User: The target is the bacterial CRISPR-associated endonuclease Cas2.

Target sequence: MRVYKKSLTNKILLVLEKTVDGYVRLEDFTYHHYRYRYGIPELRKSSLSQALRRLREGGLIEQTKVKDDVIIKLTQAGKELISDNYEEKDWDGKWRIVIFDIPEQKRIIRNLFRRNLKKWGFKHLQKSVWVSKRNVFDKLELYIKDLGIEKWVVVMEVNRLTANTINTIL

Starting minibinder: ENFFEEVFGMTPEEVDEFMDELEDASGDDEDGAEDFVDAIMDLIDRADSEESIKKAVELFFYSIIPV

Co-folded model of the target and the binder:
């Protein structure tokens, strides 16, 4: 069911939409600079490759080659699909903020917690501060208790927030 | 020196946390793919300029498209 699970294709569109014109140009020189200088690990993601192919075949992105460069661009249909997935009218007018300081000795639990915050729609605002518009306060409180990390985590539900940057991120 | 320090203003501790996030996203299943996209979105959320956003998006697509 499309509403039940997050779509990898939708997530790829959201990454691309963050650029000014909804496109990116992949240049051979820049690629070698990233790999040579920074040693980016190889991430073999057959699910991402398949999702990207589905997006191309569905007409939601275009992938073209210009000389040695590759251009990936949102189509108008891709932009419209993103708009359909963002429904502000479901928002209850409140933000949920999570602040945590889980010690390094519990790194496995900390990483699991962060992973699930992302899955529940939380966005990273700054170091150990996460924000979401989703109405998940009670669910999160139970999860924190189940993990046994209550002493390192604070969850807030607020109806006023001063930072315009947060609205851009969310 | 370090790409993430230079482009995103990250501390060495923040870079270590991000590299851990990438390692956690190394699986070749749907969860690993979702974690990788989420790691890139975290990088974009830290970005304070169009240039740094562009570089995060480039990093994502270089990681999944051969050039």
């Amino acid at each position: 069911m499309r509403v039940y699970k997050k779509s990898l294709t939708n997530k790829i569109l959201l990454v691309l939409e963050k650029t000014v014109d909804g496109y990116v140009r992949l240049e051979d020189f820049t690629y070698h600079h990233y790999r040579y200088r920074y040693g980016i690990p190889e991430l073999r993601k057959s699910s991402l490759s398949q999702a990207l192919r589905r997006l191309r075949e569905g007409g939601l992105i275009e992938q073209t080659k210009v000389k040695d460069d590759v251009i990936i661009k949102l189509t108008q249909a891709g932009k419209e699909l993103i708009s359909d997935n963002y429904e502000e009218k479901d928002w209850d007018g409140k933000w949920r903020i999570v602040i945590f300081d889980i010690p390094e000795q519990k790194r496995i639990i900390r990483n699991l917690f962060r992973r699930n915050l992302k899955k529940w729609g939380f966005k990273h605002l700054q170091k150990s501060v996460w924000v979401s518009k989703r109405n998940v306060f009670d669910k999160l409180e139970l999860y924190i208790k189940d993990l046994g990390i209550e002493k390192w985590v604070v969850v807030m539900e607020v109806n006023r927030l001063t930072a315009n940057t947060i609205n851009t991120i969310l | 020196e370090n790409f993430f320090e230079e482009v995103f203003g990250m501390t060495p501790e923040e870079v270590d946390e991000f590299m851990d996030e990438l390692e956690d996203a190394s699986g070749d299943d749907e969860d690993g793919a979702e974690d990788f996209v989420d790691a890139i979105m975290d990088l974009i959320d830290r970005a304070d300029s169009e240039e740094s956003i562009k570089k995060a998006v480039e990093l994502f697509f270089y990681s999944i498209i051969p050039v």

Model: All structures and binding outcomes here are predicted from models of the complex, not measured.

User: What does E6→K/E13→R/S26→K do to the binder?

Model: It is predicted to weaken binding. K26 gains contact with target P41 and K45, but binder positions 6 and 58 lose hydrogen bonds to target Y38 and Y34. Position 13 stays off the interface. The losses may outweigh the gain, and the starting design stays.

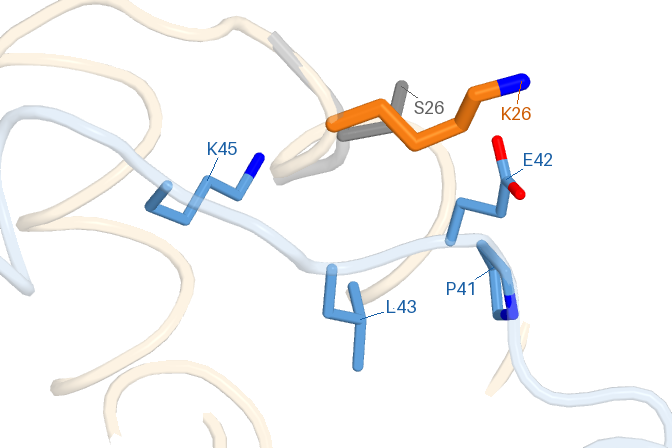
S26→K near target P41, L43 and K45, with the old side chain gray, the new one orange and target residues blue. Here and below, any dashes link polar atoms that lie close in one sampled model; the text follows the consensus of the predictions, so the two can differ.

User: And S63→D, in helix 4?

Model: Predicted affinity falls sharply, and the mutant has no reliable pose. Serine only grazes target L43, and a charge beside that leucine is probably costly to bury.

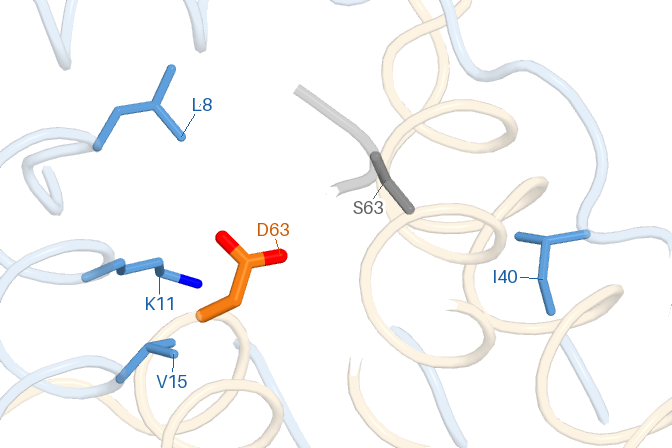
S63→D laid onto the earlier pose, with target L8, K11, V15 and I40.

User: How about E58→N?

Model: That is expected to hurt badly. The glutamate rests on target V24 and hydrogen-bonds to Y34. The shorter asparagine may not reach as well, though its placement is uncertain.

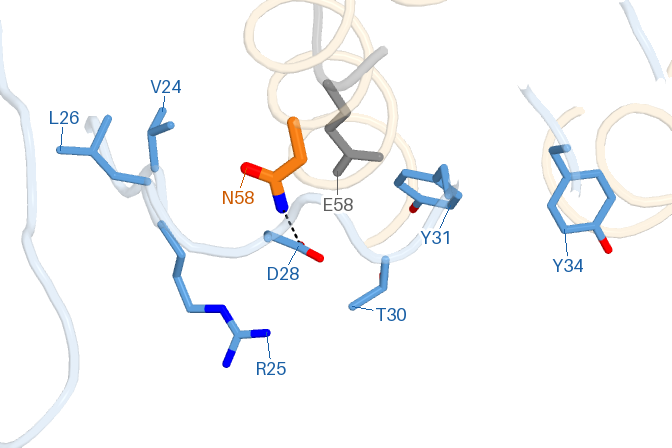
E58→N with target V24, L26 and Y34.

User: What about S63→V?

Model: Predicted affinity rises. Where serine hardly met target L43, valine sits against both L43 and K45, suggesting this spot suits a small nonpolar group. Binder E34 also gains target K11, while binder F36 and I65 lose target L48 and L26. This becomes the best design so far.

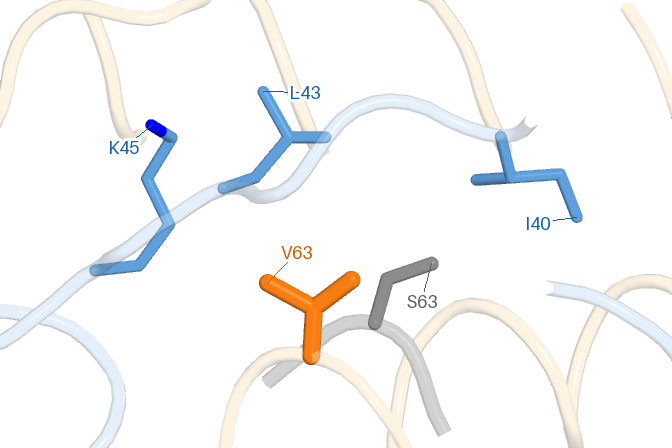
S63→V with target I40, L43 and K45.

User: On that design, what does D24→R/G27→W/I44→E do?

Model: It is predicted to weaken binding greatly, leaving no dependable pose. Arginine reverses a charge paired with target R115, tryptophan replaces a loop glycine whose backbone bonds to target K45, and glutamate removes nonpolar contact with target K18. Any of these could be responsible.

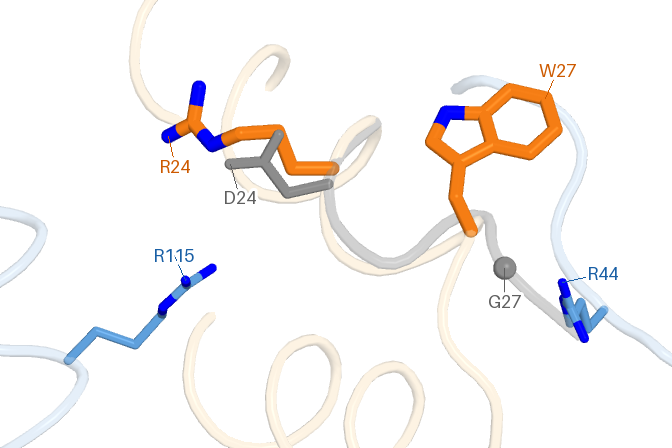
G27→W and D24→R with target R44 and R115.

User: And L22→N/A25→S/A33→N?

Model: Predicted affinity decreases steeply, and the binding mode is unresolved. Binder L22 lay against target P41, A25 made a backbone hydrogen bond to K45, and A33 nestled against L8 and L48. Polar replacements plausibly suit the nonpolar contacts poorly.

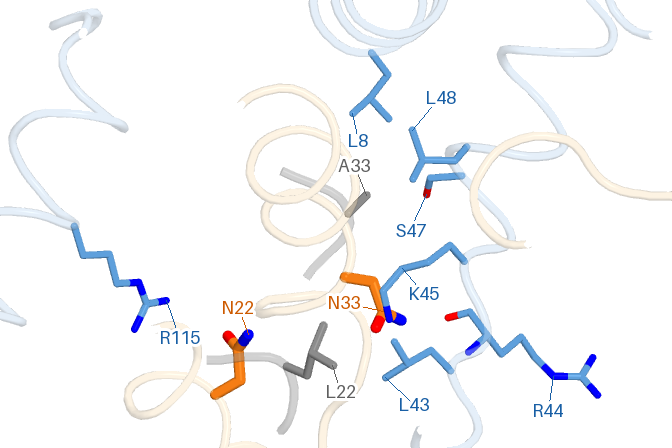
A33→N and L22→N laid onto the earlier pose, with target L8, L43 and L48.

User: How does N2→D/K55→L/F60→M fare?

Model: It is expected to hurt considerably, with no convincing pose. Binder N2 is peripheral, but leucine cannot make K55's hydrogen bond to target Y34, and methionine may cover target I12, V15 and L48 less well than F60's ring. The effects cannot be separated.

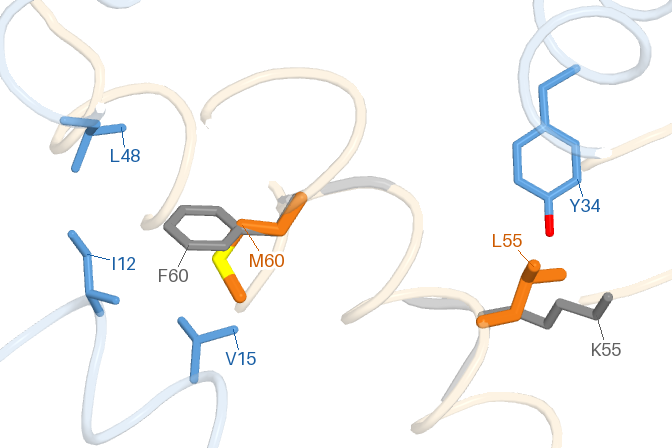
F60→M and K55→L laid onto the earlier pose, with target I12, V15, Y34 and L48.

User: What about L22→M alone?

Model: Predicted affinity falls. Both side chains touch target P41 from helix 2, so the local contacts don't explain it. Binder F60 loses target L48, which may reflect a shift in packing.

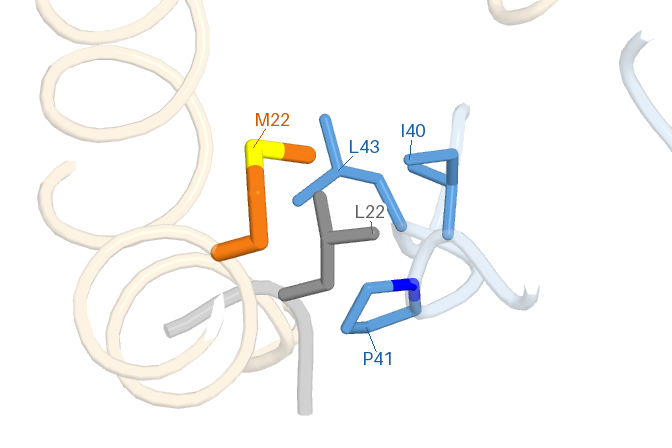
L22→M with target I40, P41 and L43.

User: And D45→S/V63→F/I64→P?

Model: This mutant is predicted to weaken binding severely and cannot be placed reliably. Binder D45 only skims target H124. Phenylalanine may crowd valine's spot by target L43 and K45, while proline could distort helix 4 where I64 meets target L48, S49 and L52.

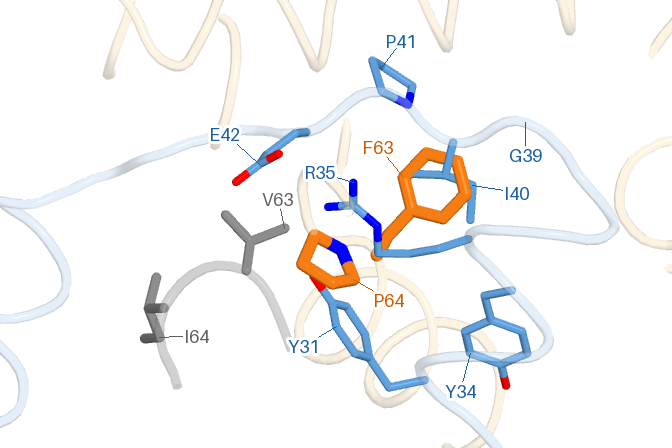
I64→P and V63→F laid onto the earlier pose, with target Y31, Y34 and I40.

User: What does I53→E/V57→A/L59→I do?

Model: Predicted affinity decreases greatly, and the pose is uncertain. All three lie in helix 4: I53 against target K18, V57 against V15, T19 and V24, and L59 against I40. Adding charge, removing bulk and changing branching together probably spoil this face's fit.

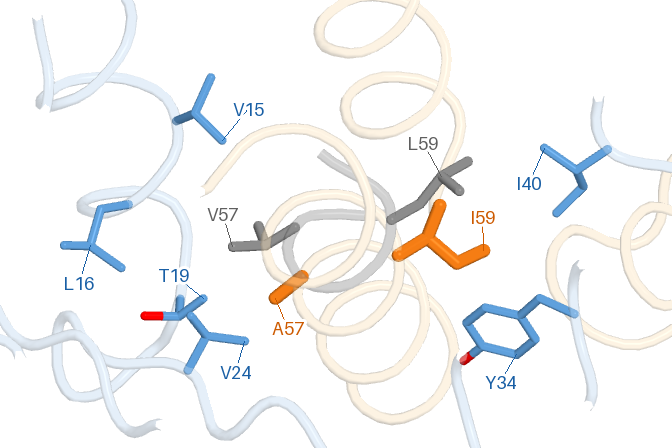
V57→A and L59→I laid onto the earlier pose, with target V15, T19, V24 and I40.

User: How about A25→P/E34→I/I64→L?

Model: That is expected to hurt. I34 still touches target K11, and L64 keeps target L48 and L52 but loses the backbone bond to S49. Binder positions 25, 26 and 27 all lose their backbone bonds to target K45, perhaps because proline reshapes the approach to the loop.

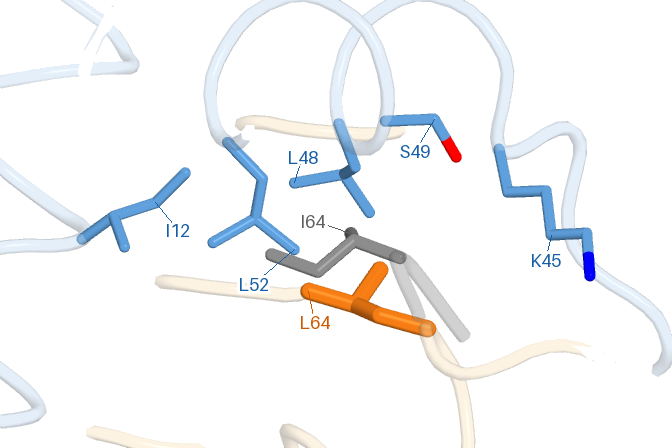
I64→L with target L48, S49 and L52.

User: And E58→Y/P66→N/V67→I?

Model: Predicted affinity falls a long way. Tyrosine trades target V24 and Y34 for E27 and F29, keeping L26. At the binder's tail, N66 loosens contact with target Y31, and I67 moves from target D28 to K45. Binder V37 also loses target L48. Helix 2 gains salt bridges to target R107, but these apparently cannot offset the rearrangement.

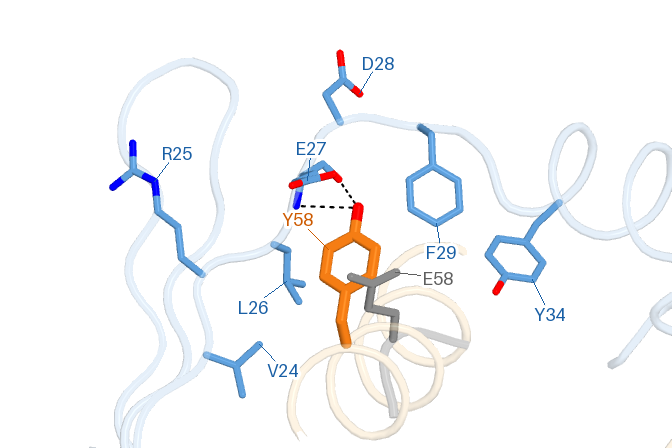
E58→Y with target V24, L26, E27, F29 and Y34.

User: What about E50→L/L59→F/P66→N?

Model: This is predicted to strengthen binding. F59 keeps target I40 and adds Y38, as a broader ring can. L50 shifts from target V20 to T19, while N66 only brushes target Y31 and S49. Binder K54 gains a salt bridge to target D21, and F61 reaches target L52.

Binder E58 loses its bond to target Y34, and L22 its contact with target P41, so neither seems essential. No single mutation can take the credit, and all three carry forward in the best design so far.

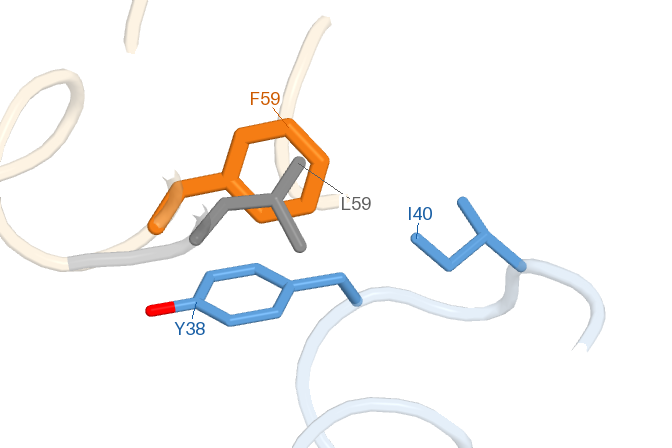
L59→F with target Y38 and I40.

User: From there, what does E30→R/F36→Y/I64→V do?

Model: Predicted affinity decreases sharply, with no trustworthy pose. Binder E30 is marginal to the interface. Tyrosine adds a hydroxyl where F36 presses on target L43 and K45, and valine shortens the side chain against target L48 and L52. Either might disturb the fit.

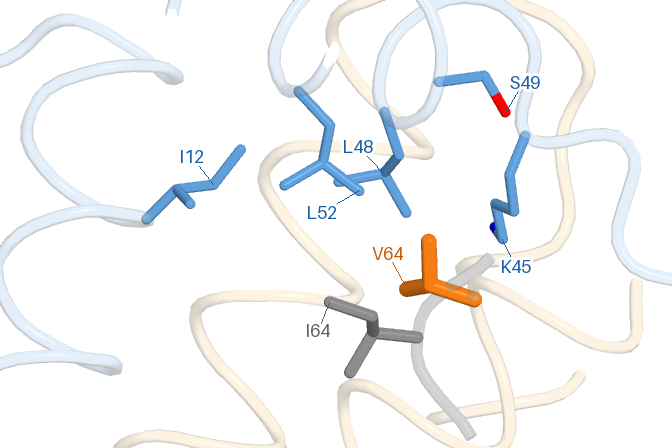
I64→V with target K45, L48, S49 and L52.

User: And M41→D?

Model: It is expected to hurt greatly, and the pose becomes unclear. From helix 3, methionine spans target L14, V15 and K18. A short, charged aspartate probably cannot cover that largely nonpolar patch, even with a lysine nearby.

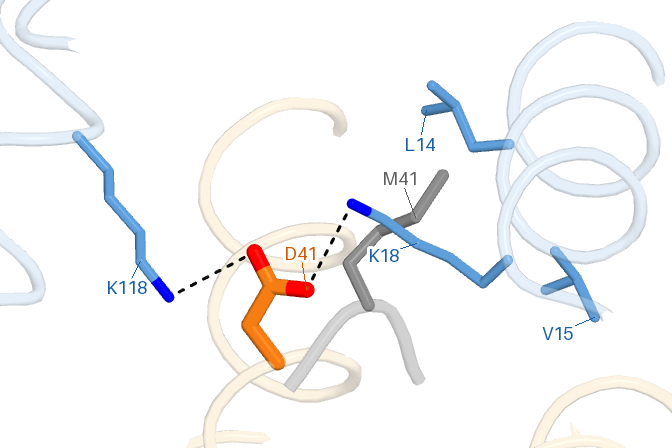
M41→D with target L14, V15, K18 and K118.

User: How does D35→K/F36→E/I64→N fare?

Model: Predicted affinity falls steeply, and no clear pose emerges. Lysine brings a like charge near target R115, which D35 only grazed. Binder F36 and I64 both turn polar, likely giving up their packing against target L43, L48 and L52.

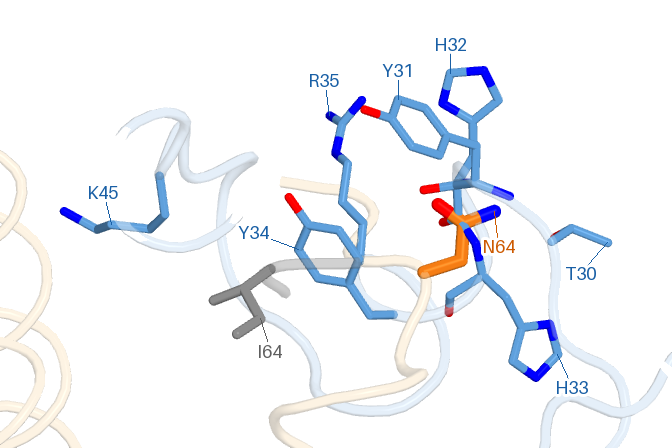
I64→N laid onto the earlier pose, with target Y31, Y34 and K45.

User: What about F3→Y/D28→Y/E34→G?

Model: That is predicted to weaken binding. Y3 keeps target Y38, but G34 retains little contact with target K11. D28 hydrogen-bonded to target S46 and the backbone of K45 and S46, whereas Y28 makes no lasting contact, and binder G27 also lets go of K45. Losing this network is a plausible cause.

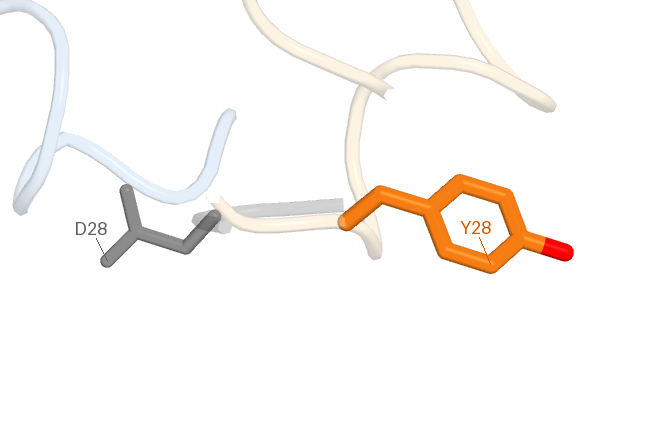
D28→Y with the old binder laid onto the new pose and no target residue close enough to draw.

User: Which design is best overall?

Model: The one carrying E50→L/L59→F/S63→V/P66→N. Its predicted affinity is far above the start's, and its interface is modeled with confidence.

Final sequence: ENFFEEVFGMTPEEVDEFMDELEDASGDDEDGAEDFVDAIMDLIDRADSLESIKKAVEFFFYVIINV

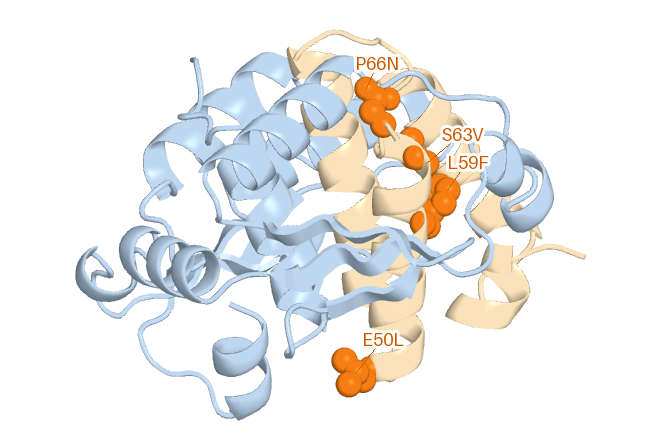
The final complex, with the target pale blue, the binder pale orange and the changed side chains as orange spheres.

User: What does this target want from a binder?

Model: The predictions favor a mostly nonpolar face on helices 3 and 4. Binder V57, F60, F61 and I64 cover target I12, V15, L16, L48 and L52, while A33, F36 and M41 meet target L8, L43 and L14. Aromatic F59 and Y62 lie against target Y38.

Single mutations support valine at binder position 63, methionine over aspartate at 41, glutamate over asparagine at 58 and, in an earlier design, leucine over methionine at 22. The other preferences rest on contacts and combined mutations.

At the edges, the models favor polar anchors: binder A25, G27 and D28 hydrogen-bonding to target K45 and S46, and binder K54 pairing with target D21. They disfavor aspartate at 41 or 63 and, less certainly, polar or smaller side chains on the nonpolar face, proline at 25 or 64, and bulky residues at 27 or 28.